The starting design was a 116-residue nanobody (VHH) modelled against a bacterial 5-formyltetrahydrofolate cyclo-ligase, where it lay across a helical stretch and two neighbouring loops.

Target sequence: MRDEGLVPAITTKQKLRRHFRQLRREQSCLFPAIRAAVEADMEAAHRPLSSDQMIGIYWPLADEVDLRALRQQGPVALPVADGQGGLVYRHWAVDSENAQILKPDGCGIPAPAEGRTLRPEQLACLLVPALAIDRQGVRLGYGGGYYDRLRQQTPWRAVRALAVLSSACITDTPLPRDPWDIPFDGWISEQGPGRPQGTTAS

Starting nanobody: QLQLVESGGGLVQAGGSLRLSCTASGSVKGMGWFRQGPGKEREFVAYIRVGDGRTYYADSVKGRFTISRDNAKNTLYLQMNSLKSEDTAVYYCAAFDGDNPSKLVWGKGTRVTVSS

The predicted pose of the binder on its target:
């Protein structure tokens, strides 16, 4: 008889993803308040930015805060996944004569099909969906590793990355961190912006 | 246990005004107003952070509604002006418990009916 201890088990991260996905779903009535808090925090960032800078947002999944209205404050970019772990950003332009065509990217998410790939200095910050974040800035995402791989590139690591989530999903319990997981610079919830412990502000 | 008691609901004609109140029994970190119209999901109306007093509004109420708070009375207000029929709803007060700030606590609601 083979060792029964070889039966596969759900990883710690997978158990946490199930927990926080359910918790996020339970907090969905707060999503408009979270969106309003994001809009308020981002208004100042759009105004003092140079003309070629923009805010990186995301196309919302069903249980994510919808940030698409940020286009009314200024230019925004969407991530474009290549399906092999790579992620770039492209401007999401609105042009009534040449309507921006969004097509499923390599992960099936609507993304700009055309246009120039943005350089990291063209992004004032990245607003990123998350299932959870801890007090050290460790983000629990969906498991694809796209944002982690992007931020392993030194120029992208310098771009401020903020998780967008309900305050219920900001946990005091440390989340599992692999060596390549780069902590986020903060978060925005319905309680406003927050910063990890140990982050130095100048 | 944090408890929230709303008041001030009633019947008002379109274009009229109402002021809602919500008194909290204990410490709060942030407070807001939500509403649920007939056959609709509960929706965000307005929110105020207790610490710095920053306010947020749903687009549908900006310029017409004002959220405010009286710290001494531990009371949240919603001043509703230029009321429209689509503002008809049960209005709920919600607050983050100061002792458990990731938990949102709900009041029982107060009914507002706007007649056209």

Numbering is sequential along each chain and follows no antibody scheme. Every structure and binding outcome here came from computation, with no experimental measurement behind it.

On the helical side, the binder's Phe34, Phe96 and Leu104 gathered around target Leu30, and its Trp106 rested on target Cys29. Binder Phe44 covered target Pro32 and Ala33, while binder Tyr56 lay over target Ala36, Ala37 and Ala40. On the loop side, the binder's Tyr47, Arg49 and Phe96 met the target's Glu190 to Gly192 segment, and its Ser102 touched target Ala168. Binder Asp59 sat near a like charge, target Glu39. Each trial was made from, and compared with, the best design so far, which I call the parent.

The first trial was Tyr56Trp, at the tyrosine covering target Ala36, Ala37 and Ala40. The predicted grip of this variant on the target loosened sharply, and no reliable bound arrangement emerged. Alanines make a shallow surface close to the helix backbone, which may have had little give for the larger indole ring.

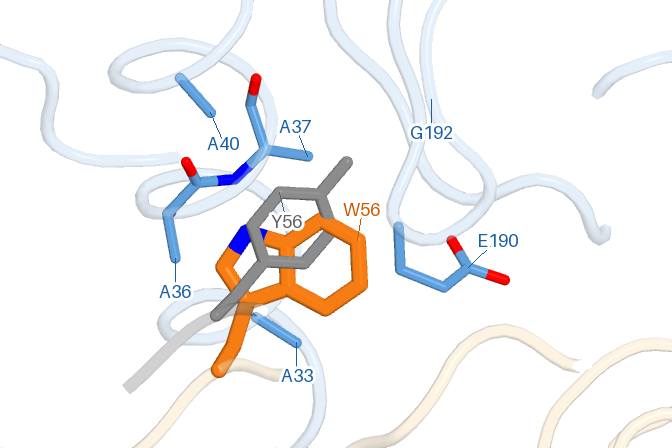
Tyr56Trp near target Ala36, Ala37 and Ala40, with the old side chain in gray, the new one in orange and target residues in blue. Dashes in these pictures mark polar contacts in a single prediction; the description keeps to bonds found in a majority of the models.

Tyr56Arg replaced the same ring over the target's alanines with a long, charged side chain. With it, the binder was predicted to grip far worse and could not be placed with confidence. Those methyl groups offer nothing to pair with a charge. Taken with the tryptophan result, this suggested that the patch suited a neutral ring of about tyrosine's size.

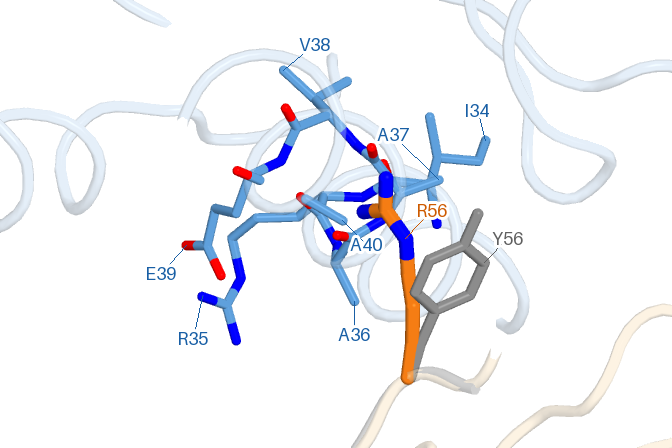
Tyr56Arg laid onto the parent's pose, beside the target helix from Ile34 to Ala40.

Next came Tyr47His, at a residue that leaned against target Glu190. The computed effect was a much looser hold, with no dependable pose to inspect. Histidine is smaller and more polar than tyrosine, so it plausibly filled less of the space between the nanobody and this loop.

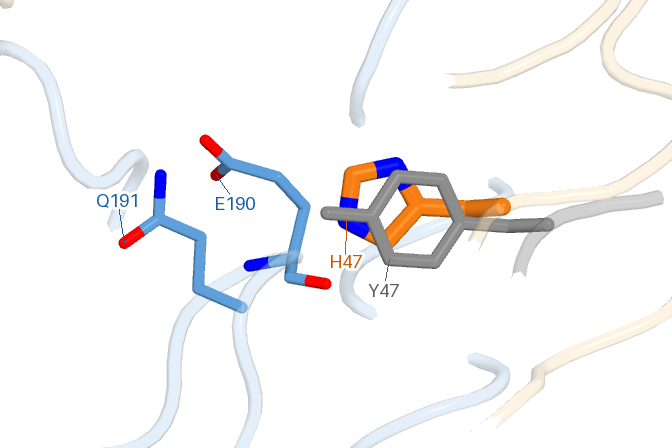
Tyr47His beside target Glu190 and Gln191.

Arg54Glu reversed the charge of a residue that only grazed target Ala40 and Asp41. The variant's modelled grip loosened greatly, and its position on the target became uncertain. A likely reason was repulsion from target Asp41, since charges can act on each other with hardly any direct contact.

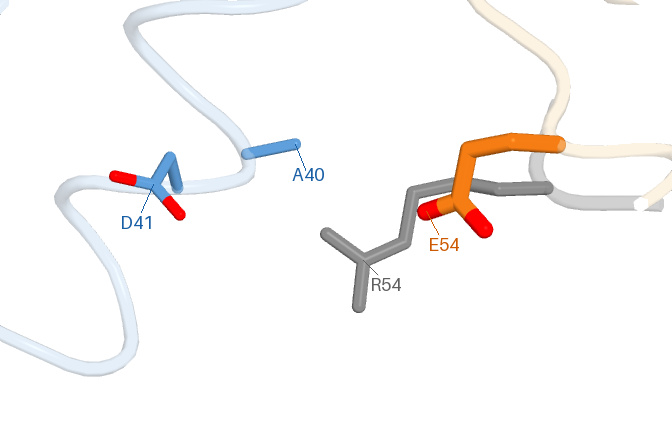
Arg54Glu beside target Ala40 and Asp41.

Pro101Thr/Ser102Thr altered neighbours in the binder's CDR3 loop, where the proline brushed target Gln191 and Ser167, and the serine sat against target Ala168. With this pair, the binder was expected to grip worse, and no clear pose formed. Losing proline's restraint on the backbone may have unsettled the loop, but the trial did not separate the two mutations.

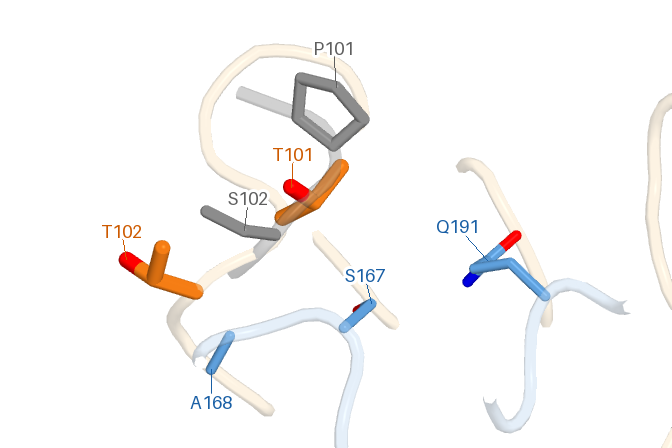
Pro101Thr/Ser102Thr with target Ser167, Ala168 and Gln191.

Arg54Lys kept the positive charge at the edge of target Ala40 and Asp41. The predicted hold was neither tighter nor looser, so the parent stayed. The lysine made no lasting contact, although binder Lys29 now met target Gln191 and binder Tyr47 reached target Ala33. Apparently arginine itself was not required here, and extra contacts did not automatically help.

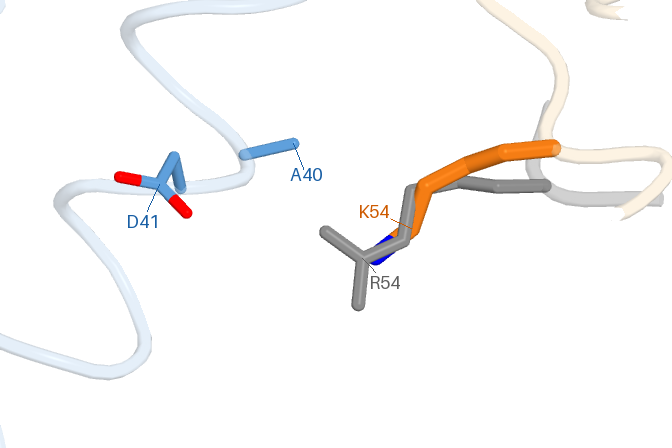
Arg54Lys near target Ala40 and Asp41.

Ser102Gly removed the small side chain lying against target Ala168. This variant's computed grip loosened, and the model could not settle on a placement. Glycine leaves no side chain to meet the alanine and also frees the backbone, and either could have contributed.

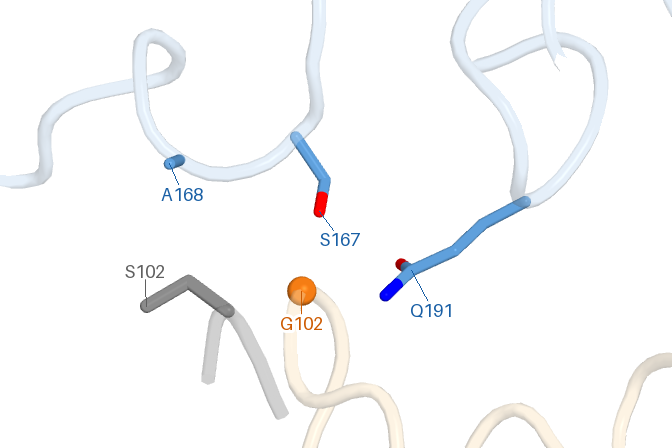
Ser102Gly with target Ser167, Ala168 and Gln191.

Phe96Tyr added a hydroxyl to the ring that sat among target Leu30, Glu190 and Gln191. With it, the binder was predicted to grip worse, and there was no trustworthy pose. The site may have been too cramped for a longer ring, or it may have buried the hydroxyl without a well-placed partner.

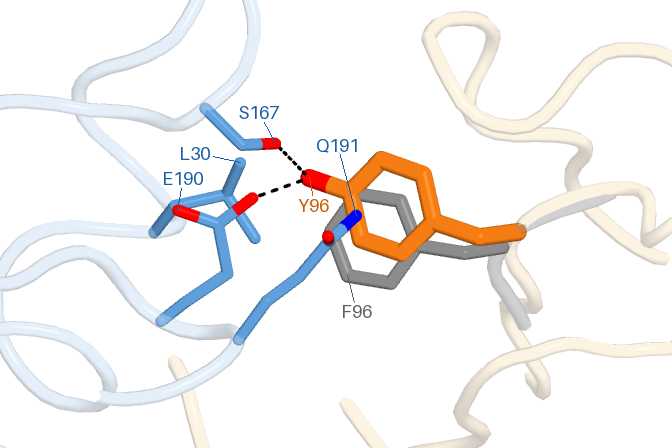
Phe96Tyr among target Leu30, Ser167, Glu190 and Gln191.

Arg54Gly/Ser102Thr removed the side chain skimming target Ala40 and Asp41 and added a methyl group to the one on target Ala168. The modelled hold was far tighter, and this variant became the parent. Gly54 had no steady contact, Thr102 stayed on target Ala168, and binder Tyr47 gained target Leu30. Threonine may have fitted more snugly, or glycine may have relaxed the CDR2 turn. Neither was tried alone, and the modest shift in contacts did not explain so large a gain.

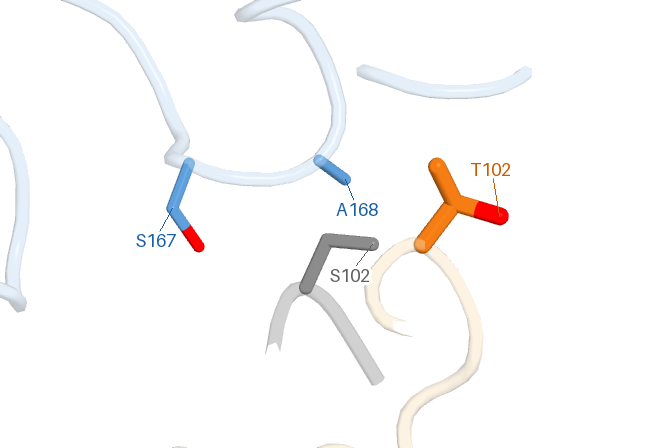
The Ser102Thr mutation beside target Ser167 and Ala168.

Arg49Lys/Thr102Leu changed the arginine lying along target Gln191 and Gly192 and the threonine on target Ala168. The predicted grip of this variant loosened drastically, leaving no convincing pose. Lysine lacks arginine's flat guanidinium group, and leucine is bulkier than threonine and has no hydroxyl, so either mutation could have spoiled the fit against the target's loops.

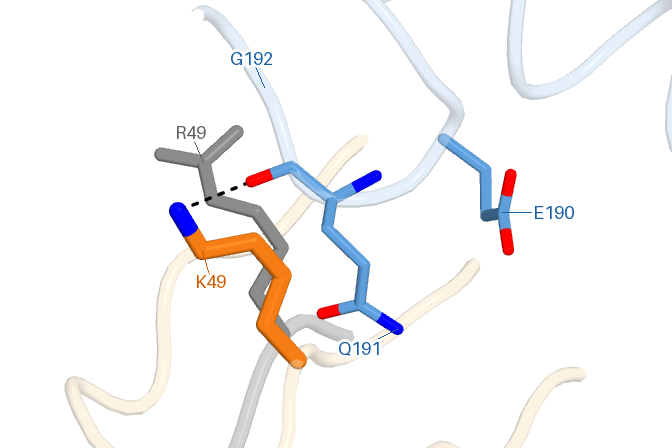
The Arg49Lys mutation beside target Glu190, Gln191 and Gly192.

Phe96Leu put a smaller, branched side chain in place of a ring that, in this parent, touched target Gln27, Leu30 and Glu190. With it, the binder was computed to grip better, and the mutation was carried forward. Leu96 kept target Leu30 and Glu190. Binder Tyr47 gained a hydrogen bond to target Gln191, binder Arg49 reached target Glu190 and binder Tyr56 reached target Ala33, while binder Phe34 lost target Leu30. Less bulk probably let the surrounding residues settle closer, which also fitted the poorer showing of tyrosine here.

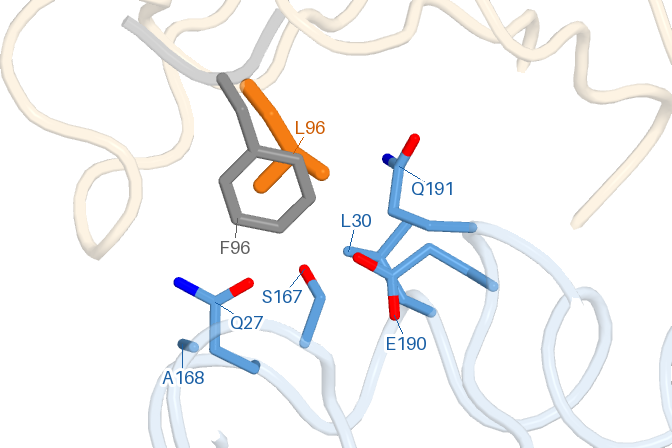
Phe96Leu with target Gln27, Leu30, Glu190 and Gln191.

Gly30Leu added a side chain where the binder's CDR1 made only glancing contact with target Gln191. The expected effect was a much looser hold, and the binder had no well-defined placement. There may have been no room for leucine, or the loop may have needed a backbone shape that glycine adopts most easily.

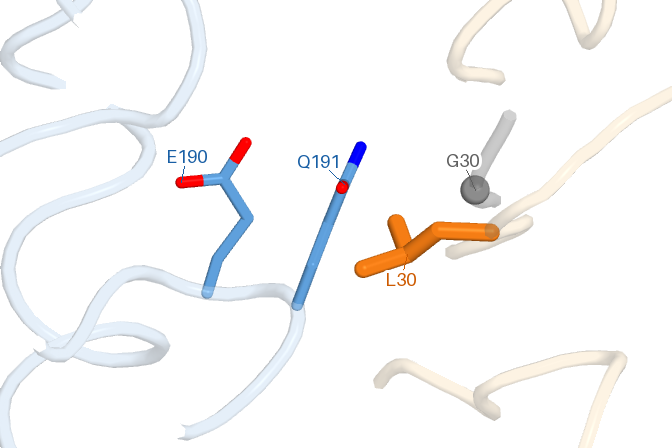
Binder mutation Gly30Leu near target Glu190 and Gln191.

Gly30Lys/Pro101Ala changed that same glycine near target Gln191, along with the proline that now just brushed target Ala168. The variant's modelled grip loosened severely, with no reliable pose. This was consistent with a need for glycine at binder position 30, although the lost proline could also have been responsible.

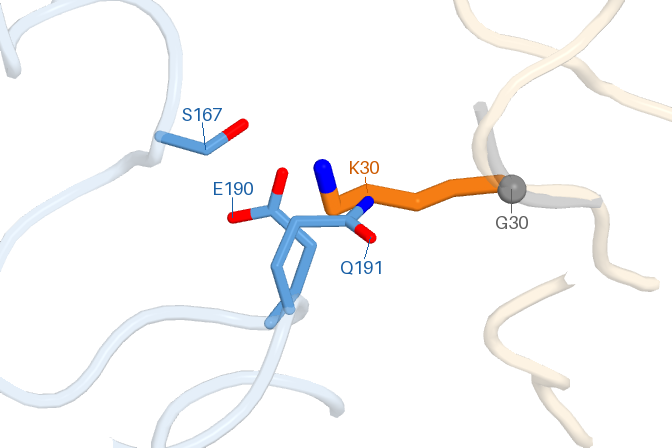
Binder mutation Gly30Lys laid onto the parent's pose, near target Ser167, Glu190 and Gln191.

Arg49Tyr/Leu96Trp introduced two aromatic rings. The arginine had run along target Glu190 to Gly192 and hydrogen-bonded to the backbone of target Gln191, while the leucine had touched target Leu30 and Glu190. With both mutations, the binder was predicted to grip far worse and could not be confidently positioned. Tryptophan might have crowded a site where leucine had beaten phenylalanine, but its effect was confounded with the loss of arginine.

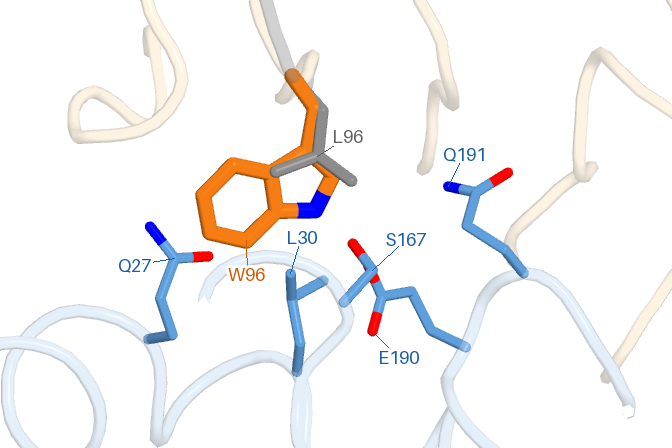
The Leu96Trp mutation laid onto the parent's pose, among target Gln27, Leu30 and Glu190.

Arg49Tyr was then tried alone, replacing the arginine that followed the target's Glu190 to Gly192 loop and bonded to its backbone. The computed hold was far looser, again without a dependable pose. This mutation was therefore enough for a large loss, and the preceding pair said little about tryptophan. A rigid phenol probably could not reproduce arginine's reach and hydrogen-bonding geometry.

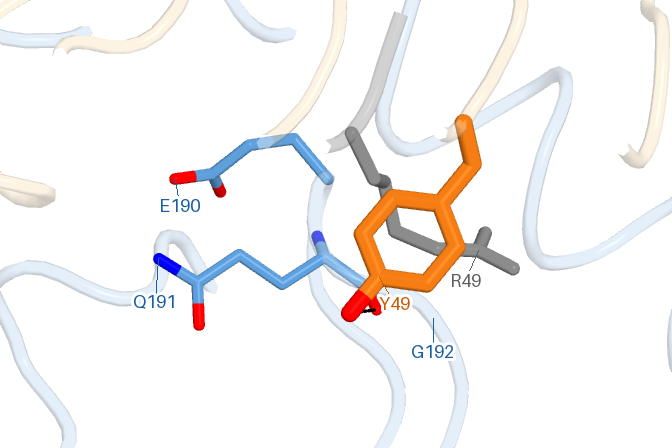
Arg49Tyr beside target Glu190, Gln191 and Gly192.

Thr102Gly stripped the side chain from a residue that by now touched target Leu23 and Ala168 and made a hydrogen bond from its own backbone to target Gln27. The predicted grip of this variant loosened. The backbone bond survived, but both packing contacts went, and binder Leu96 lost target Leu30. As with Ser102Gly, the likely lesson was that this spot needed a side chain to fill it.

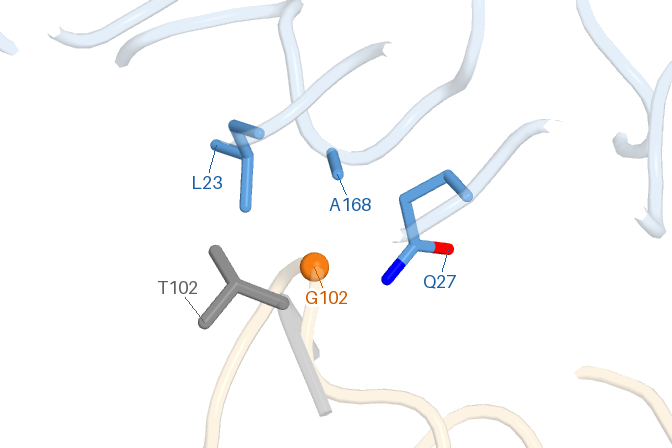
Thr102Gly with target Leu23, Gln27 and Ala168.

Tyr47Trp enlarged a ring that contacted target Leu30, Ala33 and Glu190 and hydrogen-bonded to target Gln191. With it, the binder was modelled to grip better, and this became the parent. Trp47 kept the same packing partners and bonded instead to the backbone of target Glu190. Some contacts lapsed: binder Arg49 with target Glu190, binder Tyr56 with target Ala33, and binder Leu96 with target Leu30. The broad indole probably bridged helix and loop well enough to outweigh them, in keeping with the smaller histidine having fared badly.

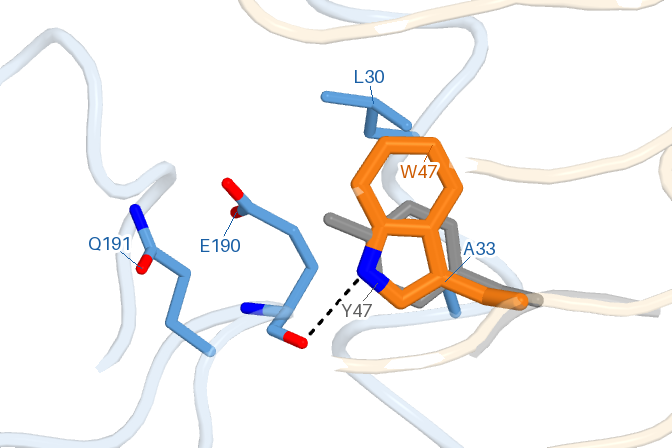
Tyr47Trp among target Leu30, Ala33, Glu190 and Gln191.

Leu96Lys/Thr102Ser put a positive charge in place of the leucine against target Glu190, and took a methyl from the threonine on target Leu23 and Ala168. The predicted effect was a looser hold, so the parent was kept. Lys96 formed a salt bridge with target Glu190 and hydrogen bonds to target Gln27 and Ser167. Ser102 retained target Leu23 and its backbone bond to target Gln27, but lost target Ala168. The new polar bonds may not have repaid the cost of taking lysine out of water, or the missing methyl may have mattered more.

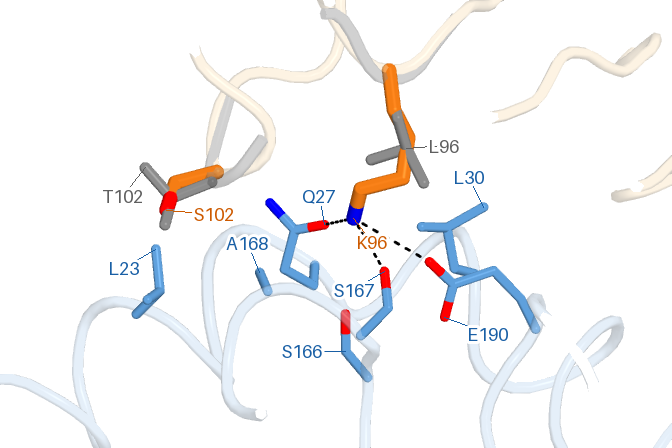
Leu96Lys/Thr102Ser with target Leu23, Gln27, Ser167, Ala168 and Glu190.

The best design overall was Tyr47Trp/Arg54Gly/Phe96Leu/Ser102Thr. It was predicted to grip the target far better than the starting nanobody, and its interface was modelled with confidence.

Final sequence: QLQLVESGGGLVQAGGSLRLSCTASGSVKGMGWFRQGPGKEREFVAWIRVGDGGTYYADSVKGRFTISRDNAKNTLYLQMNSLKSEDTAVYYCAALDGDNPTKLVWGKGTRVTVSS

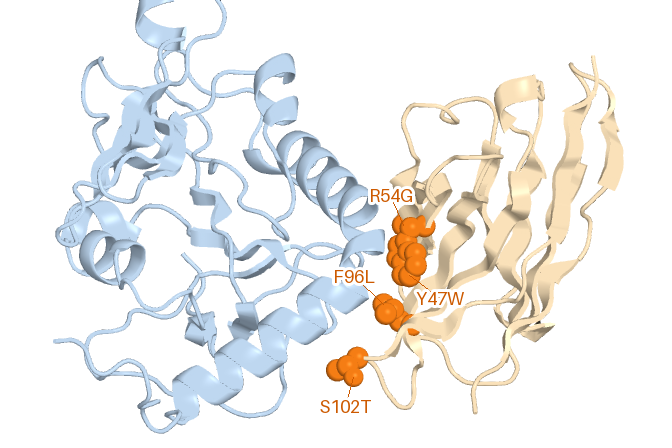
The whole final complex, with the target in pale blue, the binder in pale orange and the side chains that differ from the start as orange spheres.

Against this target's helical face, the predictions favored a largely nonpolar binder surface. In the final model, binder Phe34 and Trp106 lay on target Cys29, binder Leu104 on target Leu30, and binder Phe44 on target Pro32 and Ala33, though none of these was varied. Over target Ala36 and Ala37, binder position 56 did much better with tyrosine than with tryptophan or arginine.

Toward the target's loops, the predictions favored a close match of size and shape. Binder position 47 did best with tryptophan, a large ring able to span from the helix to target Glu190 and bond to its backbone. Position 49 favored arginine along target Gln191 and Gly192, and position 96 favored leucine over phenylalanine. Position 102 was best served by a small side chain against target Leu23 and Ala168, which was threonine in the best design.

The clearest things to avoid in the binder, by these predictions, were glutamate at 54 near target Asp41, histidine at 47, tyrosine at 49 or 96, extra bulk or charge at 56, glycine at 102 and a large side chain at 30. Keeping binder Pro101 looked prudent, although it was only ever changed alongside another residue. A new salt bridge to target Glu190 was no guarantee of a tighter predicted hold.